The target is the substrate-binding domain of a LysR-type protein from Citrobacter sp., a family of bacterial transcription regulators in which this domain typically senses small molecules. The binder is a 74-residue helical minibinder. Every structure described here is a computed model, and each effect was inferred by comparing how a structure prediction model rated the interfaces; nothing was measured, so whether any of these designs really binds is unknown.

Target sequence: MLISYSPLHNQNLTVRKVKRVWMDVFATPEFSKRHPFTTPEELALYPFILLSSMTDYSYNNVLGFIHVEAAEIEIVTVSGELSFDNIYTAINCCRNGMGYLLTSQLLLKNTMGIISTLPSEWEGFIDCYIIYRNRKNLPLCVQRLLDYIIELMTEGWRPNK

Starting binder sequence: SIEEFIRILMRFINFVLENDNEYFKTTLLYFADSLEAYANGDYEEARDYLDDGRDYYPDDDVDDFADEMLDLVN

Computed backbone of the complex, before any changes:
Amino acid sequence: MLISYSPLHNQNLTVRKVKRVWMDVFATPEFSKRHPFTTPEELALYPFILLSSMTDYSYNNVLGFIHVEAAEIEIVTVSGELSFDNIYTAINCCRNGMGYLLTSQLLLKNTMGIISTLPSEWEGFIDCYIIYRNRKNLPLCVQRLLDYIIELMTEGWRPNK
Amino acid sequence: SIEEFIRILMRFINFVLENDNEYFKTTLLYFADSLEAYANGDYEEARDYLDDGRDYYPDDDVDDFADEMLDLVN
Repeated sequence: MLISYSPLHNQNLTVRKVKRVWMDVFATPEFSKRHPFTTPEELALYPFILLSSMTDYSYNNVLGFIHVEAAEIEIVTVSGELSFDNIYTAINCCRNGMGYLLTSQLLLKNTMGIISTLPSEWEGFIDCYIIYRNRKNLPLCVQRLLDYIIELMTEGWRPNK
Repeated sequence: SIEEFIRILMRFINFVLENDNEYFKTTLLYFADSLEAYANGDYEEARDYLDDGRDYYPDDDVDDFADEMLDLVN
């Protein structure tokens, strides 16, 4: 099973949209001052810290933004020379002033030295897909556990009971 | 055995449910793929998925779960 920003179409694969994850754009105050933007489109002009291997054949360099009042979606392709497969390393790179980073506000709560830079008219997001093979030849106990995991991903995580 | 793998994976699911960290959910998908490979007898693939999962978002507790499953695969 794979989380992907891009749905893959293959006759042996099932693709299921699981959720939209709301994101923000972060940088150091100094980096943000040197690389000002008022619209998401302008982010394509500036260095972006990329997360690789979160999808099967693409970087997370195609970003989605929605204008809160107009409900208009803007897709921005960003670029950068720094690519990581670990979010903590990417956050540290951002703290060192090396680029903009799209990630969840919750991961950066109380993180020193970086600020939210996205204008309040916009919200960043990624759409997440789960991609998996047909599993009818597996033992029933395996199939039931895999189905349970998929259900958790599509319904969100429930509070512990 | 498959049953032992399922028990370890169920414990990991409970660990993910107790932690407020979206990245452990991605690790869980890698470990689920390892179970699928293991159940098919594809032991090299099962090991690769466990390594990919533990490397996605490094954590000492996650490494312990991965090691338990690697012991079954090896």

The site on the target combines a greasy helical surface with a more polar rim. Target residues C141, V142, L145, Y148, I149 and M153 form much of the hydrophobic ground, and I87, Y88, L106 and L107 add a second patch. Around them lie the N-terminal stretch M1 to I3, a loop with M54, T55 and Y57, and a basic strip containing R133, R135 and K136. In the starting model, binder helix 1 laid I6, L9, M10 and I13 along C141 to I149. Helix 2 placed L28 and L29 against I149 and M153, E36 against L138 and A39 against V142, while E22 formed a salt bridge with K19 and D33 hydrogen-bonded to the backbone of M1. This design was the first baseline.

The first variant combined I2L and I6M, both in helix 1. Predicted binding held steady versus the baseline. I2 had touched the target only lightly, and L2 settled against V142; M6 kept the contacts of I6 with C141, V142 and L145. These were swaps of one hydrophobic side chain for another, which probably explains the small effect. The baseline stayed as it was.

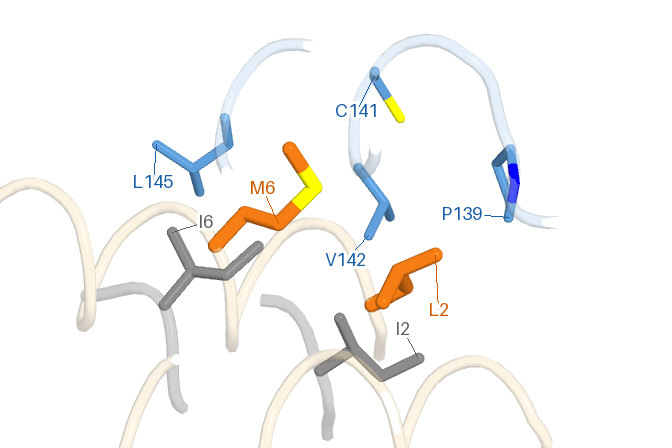
I2L and I6M in close-up, with the old side chains in gray, the new ones in orange and the target's P139, C141, V142 and L145 in blue. Here and below, any dashes link polar atoms that lie close in one sampled model; the text goes by what most predictions agree on, which may be fewer bonds.

Next came A32I with D33F in helix 2. This mutant was expected to bind the target far less avidly than the baseline. A32 had sat against M1, and D33 had hydrogen-bonded to that residue's backbone; the model could not place either replacement reliably. Phenylalanine cannot make a side-chain hydrogen bond, a likely part of the loss, but the two mutations were not separated here. Neither was kept.

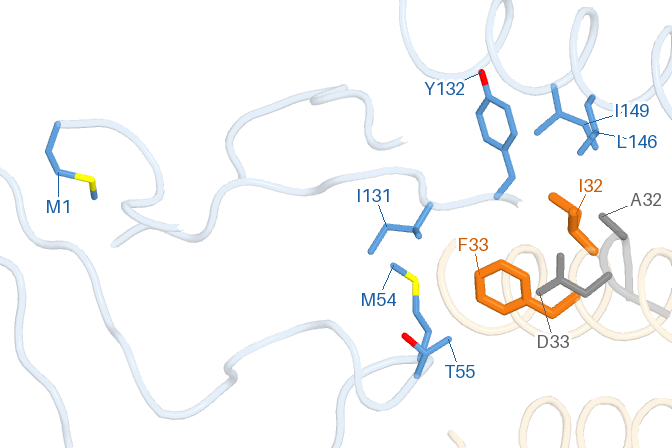
Close-up of A32I and D33F with the target's M1, M54, T55, I131, Y132, L146 and I149.

I6M was then tried alone. The verdict on predicted binding was neutral. M6 again lay against C141, V142 and L145, just as I6 had. The pocket appears to accept either flexible or branched hydrophobic side chains of similar size. I6 remained in the baseline.

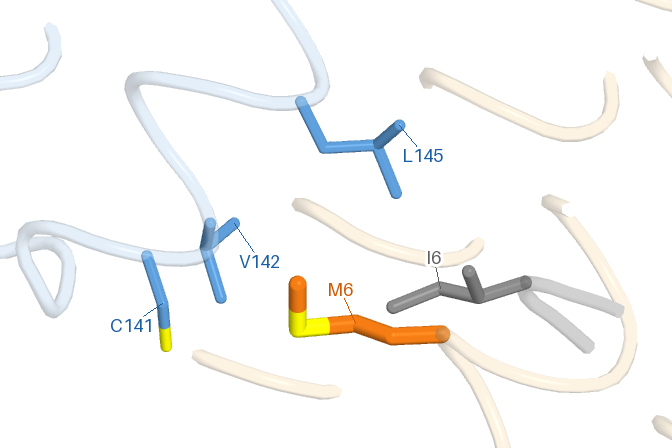
Close-up of I6M with the target's C141, V142 and L145.

The following variant paired E36W with A39R, one helical turn apart in helix 2. The predicted change in binding was a large decrease. E36 had rested against L138 and A39 against V142, and neither new side chain was positioned with confidence. Both replacements are much bulkier than alanine, and crowding is a plausible cause, though the pair does not show which mutation did the harm. The baseline was unchanged.

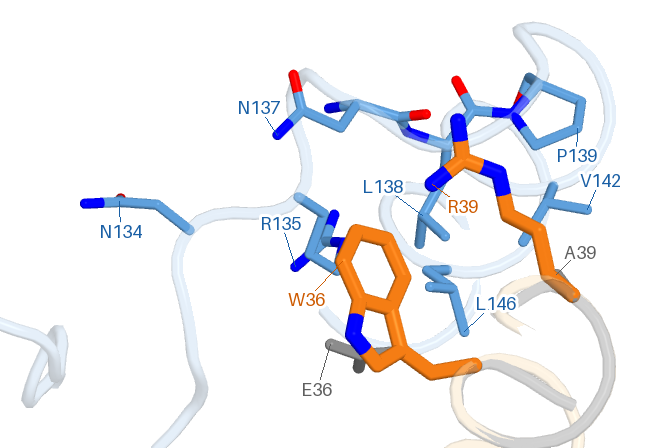
Close-up of E36W and A39R, the variant laid onto the earlier design's pose, with the target's N134, R135, N137, L138, P139, V142 and L146.

I6W was tested together with E22I, at the start of helix 2. Predicted binding was about level with the baseline. W6 kept its contacts with C141 and L145 and added a hydrogen bond to the backbone of C141, but no longer reached V142. I22 gave up the salt bridge with K19 and lay against V21 instead. Gains and losses may have offset each other, although the contacts cannot prove it. Neither mutation was carried forward.

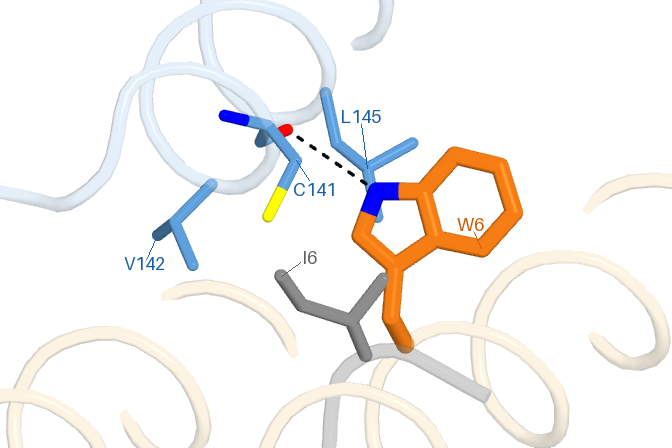
Close-up of I6W with the target's C141, V142 and L145.

A39K changed a single residue in helix 2. The mutant was expected to bind less avidly than the baseline. A39 had nestled against V142, whereas the position of K39 was uncertain. A long, charged side chain is probably a poor substitute for a small one beside a hydrophobic valine. A39 stayed.

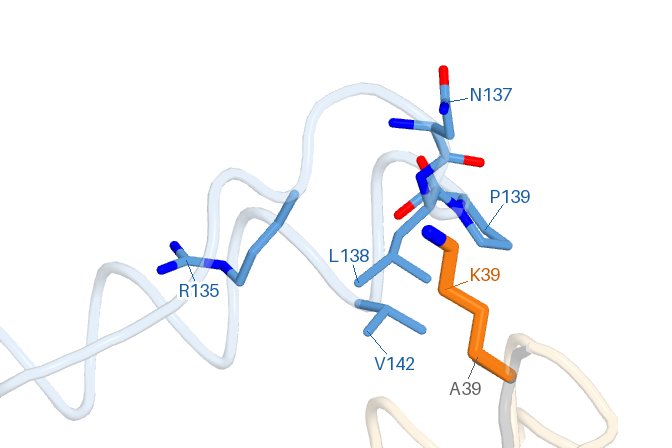
Close-up of A39K, the variant laid onto the earlier design's pose, with the target's R135, N137, L138, P139 and V142.

D33F returned, this time with P58G in a loop. The verdict was a predicted loss. F33 could not replace the hydrogen bond from D33 to the backbone of M1, and its placement was unreliable. P58 had made no lasting contact with the target, so its part is unclear. A polar partner for the backbone seems to matter at 33, but this pair does not isolate it. Both mutations were dropped.

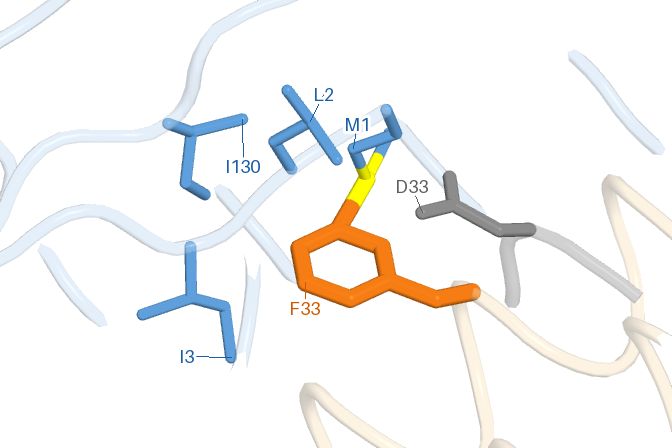
Close-up of D33F with the target's M1, L2, I3 and I130.

D33N replaced the same aspartate with its uncharged relative. The predicted change in binding was an increase. The binder shifted in its pose, and N33 hydrogen-bonded to the backbone of I131 rather than M1. T26 now met L2, L29 met V18 while leaving M1 and I3, and E36 hydrogen-bonded to the backbone of R133. A neutral amide may suit this backbone-lined spot better than a charged carboxylate. N33 became part of the baseline.

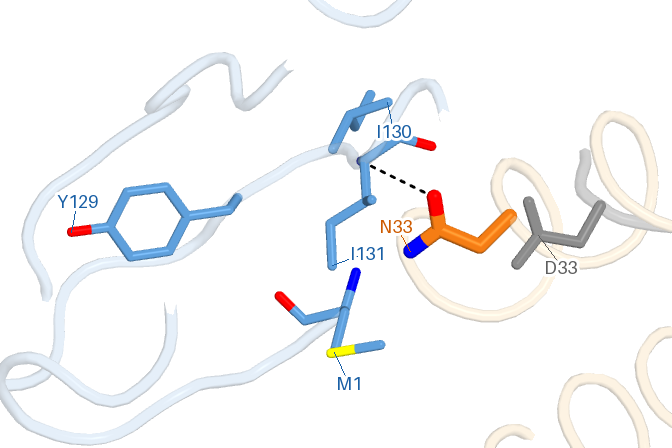
Close-up of D33N with the target's M1, Y129, I130 and I131.

K25E and L29F, both in helix 2, were made on that new baseline. Predicted binding deteriorated. E25 gained salt bridges with K19 and R158 and kept W157, but lost M153. F29 lay against M1, I3, I130 and M153, giving up V18 and C128, and T26 lost L2. The new salt bridges evidently did not compensate, and the pair leaves the cause open. K25 and L29 were retained.

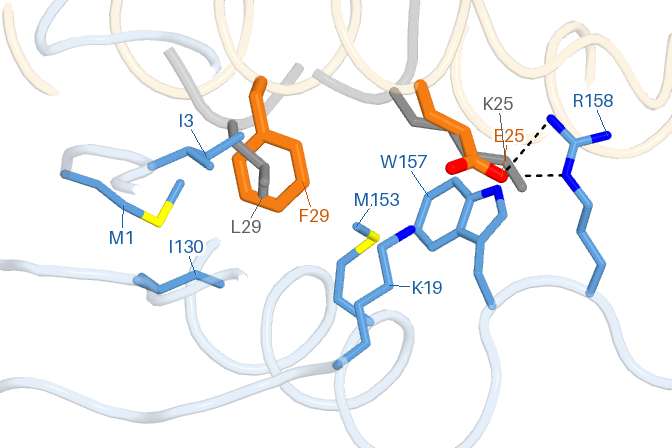
Close-up of K25E and L29F with the target's M1, I3, K19, I130, M153, W157 and R158.

K25E alone came next. This mutant, too, was expected to bind less avidly than the baseline. E25 formed the same salt bridges with K19 and R158 and still rested against M153 and W157, so the local contacts do not explain the result. The pose moved, however, costing T26 its contact with L2, L29 its contact with V18 and E36 its hydrogen bond to the backbone of R133. The baseline kept K25.

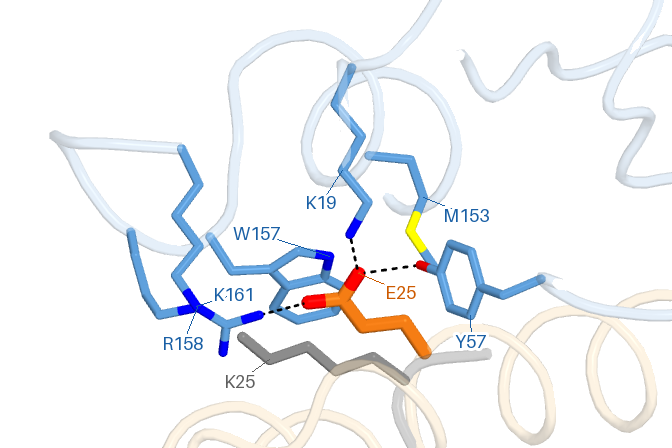
Close-up of K25E with the target's K19, Y57, M153, W157, R158 and K161.

E22P altered the start of helix 2. The verdict was a predicted loss. E22 had touched K19, V21, S104 and L106 only lightly, and P22 had no lasting contact. Again the pose shifted: T26 left L2, and L29 left V18 and I130, even as E36 gained a salt bridge with R133. The shift is a likelier cause than the few contacts lost at 22 itself. E22 stayed.

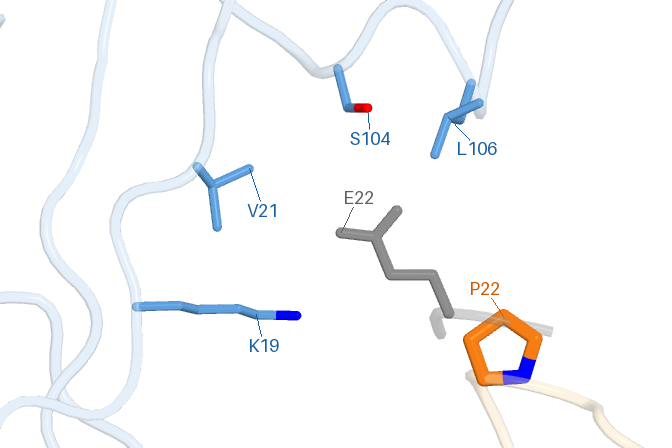
Close-up of E22P with the target's K19, V21, S104 and L106.

K25L then put a neutral, hydrophobic residue at 25. The predicted change in binding was a decrease. L25 rested against M153 and W157 exactly as K25 had, so lost packing at this position was not the reason. The pose moved once more, with T26 leaving L2, L29 leaving V18 and E36 losing its backbone hydrogen bond. K25 was kept.

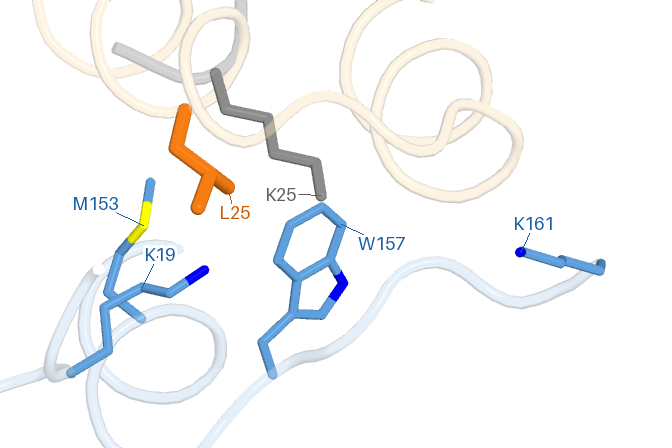
Close-up of K25L with the target's K19, M153, W157 and K161.

K25E was combined with D52R, in helix 3. Predicted binding improved greatly over the baseline. D52 had hydrogen-bonded to T55 and to the backbone of M54 and T55. R52 hydrogen-bonded to the backbone of S53 and M54, and both hydrogen-bonded to and lay against the target's Y57. E25 now only grazed K19, while Y23 reached I87 and I91 and T26 reached Y5. Since K25E alone had been predicted to hurt, the gain points to D52R or to the pairing; arginine can offer both hydrogen bonds and a flat face to a tyrosine. E25 and R52 joined N33 in the baseline.

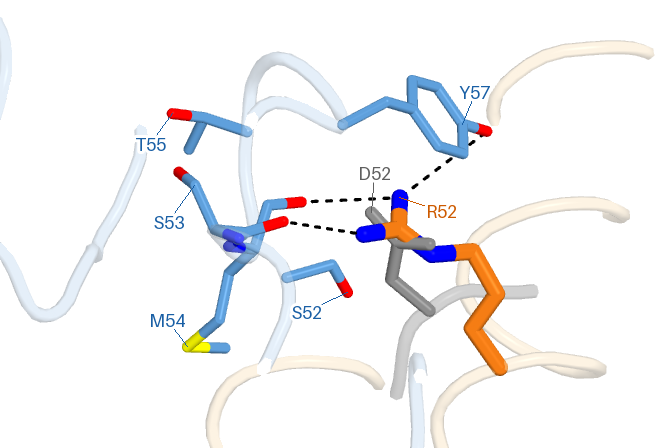
Close-up of D52R with the target's S52, S53, M54, T55 and Y57.

I2L and L17K, at opposite ends of helix 1, followed. The mutant was expected to bind the target about as the baseline did. L2 rested against P139 and V142, and K17 gained a hydrogen bond to Y148 and contacts with L152 and W157. Extra contacts at the edge apparently added little, and the model does not show why. The baseline was unchanged.

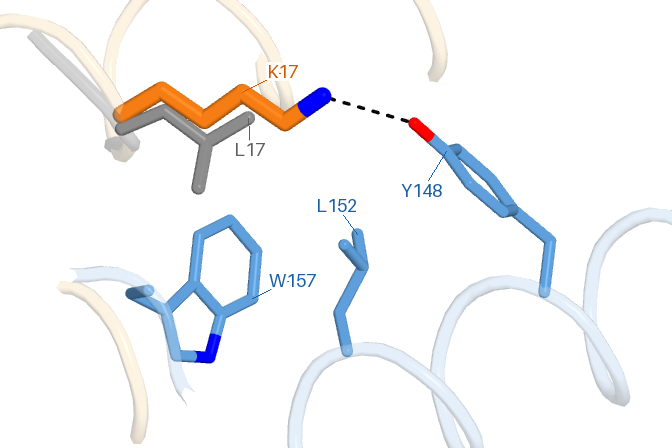
Close-up of L17K with the target's Y148, L152 and W157.

N33D restored the original aspartate in the new setting. The verdict was a large predicted loss. N33 had rested against L2 and hydrogen-bonded to the backbone of I3; D33 turned to M1 instead. Y23 lost I91, and both T26 and L29 lost Y5. Charge is the main difference between these similarly sized side chains, so the neutral amide again looks preferable. N33 stayed.

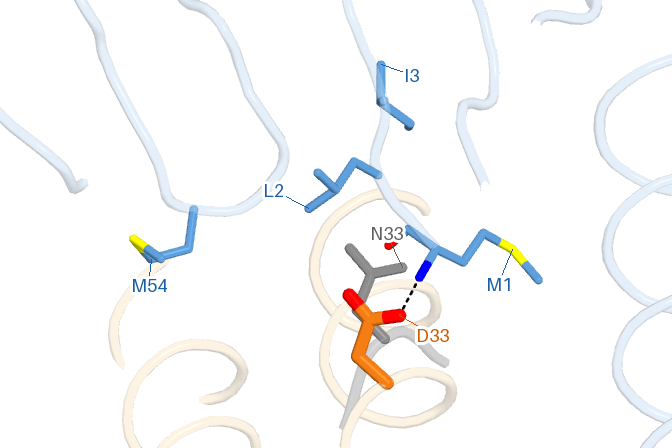
Close-up of N33D with the target's M1, L2, I3 and M54.

L9W was paired with R52I. The predicted change in binding was a large decrease. W9 kept L145 and added I149, but I52 touched only M54, losing the hydrogen bonds to the loop and the contact with Y57. Isoleucine's lack of polar groups probably contributed, though L9W was never tested separately. Both mutations were set aside.

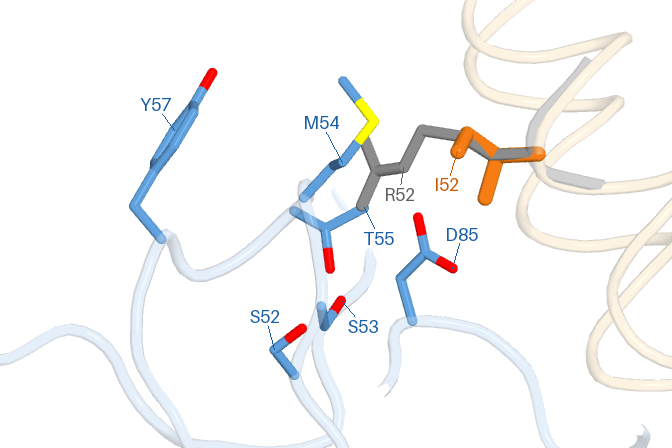
Close-up of R52I with the target's S52, S53, M54, T55, Y57 and D85.

E22P was tried again on the current baseline. Predicted binding held steady. E22 had hydrogen-bonded to S104; P22 instead lay against S104 and L107, and N21 also met L107. New nonpolar contact may have made up for the lost hydrogen bond. E22 was retained.

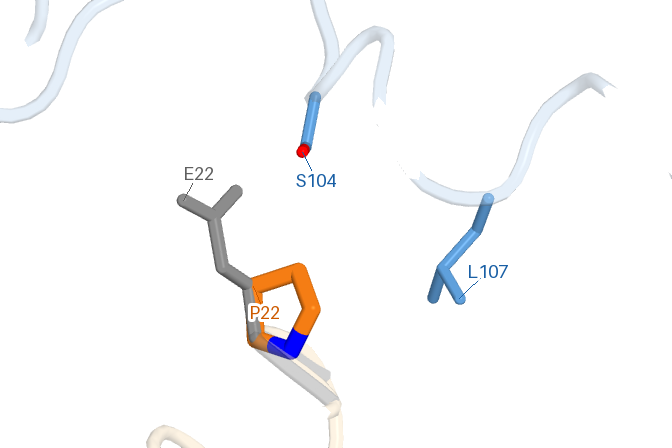
Close-up of E22P with the target's S104 and L107.

The overall best design therefore carried three mutations, K25E, D33N and D52R, and was predicted to bind far better than the start, with a confidently modelled interface.

Final binder sequence: SIEEFIRILMRFINFVLENDNEYFETTLLYFANSLEAYANGDYEEARDYLDRGRDYYPDDDVDDFADEMLDLVN

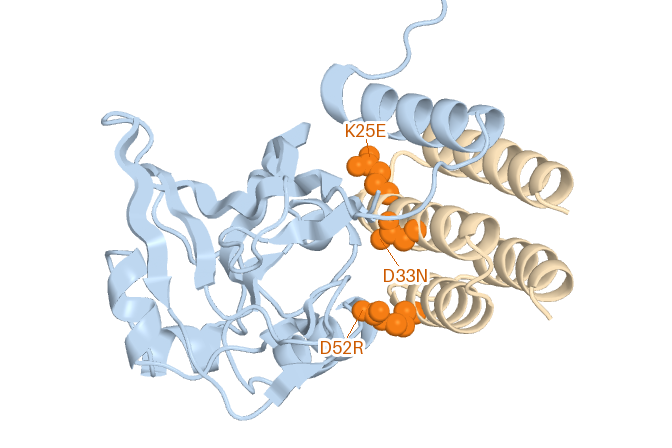
The whole final complex, with the target in pale blue, the binder in pale orange and the side chains that differ from the start as orange spheres.

The predictions favor a binder that covers the target's hydrophobic helices and meets its loops and exposed backbone with well-chosen polar groups. On helix 1, I6, L9, M10 and I13 supply the greasy face for C141 to I149. Position 6 tolerated methionine, and tryptophan in a paired variant, so hydrophobic character seems to matter more there than exact shape. On helix 2, Y23 reaches I87, I91 and L106, L29 covers I3, Y5 and M153, and A39 fits against V142. Position 39 should stay small: lysine was predicted to hurt, and arginine appeared in a variant that fared far worse.

Position 33 favors asparagine, which hydrogen-bonds to the target's backbone; aspartate was worse in both settings, and phenylalanine appeared only in losing pairs. Position 52 favors arginine, which engages the loop of S53, M54 and Y57, though it was never tested alone. Near the target's R133 and R135, acids such as E36 and E45 form salt bridges and are worth keeping. Position 25 needs caution: glutamate or leucine alone was predicted to hurt, yet glutamate sits in the best design beside R52. Proline at 22 likewise depended on context. Things to avoid are bulk at 39, a charged or purely hydrophobic side chain at 33, and the assumption that an added salt bridge or contact must help, because shifts in pose repeatedly accompanied predicted losses.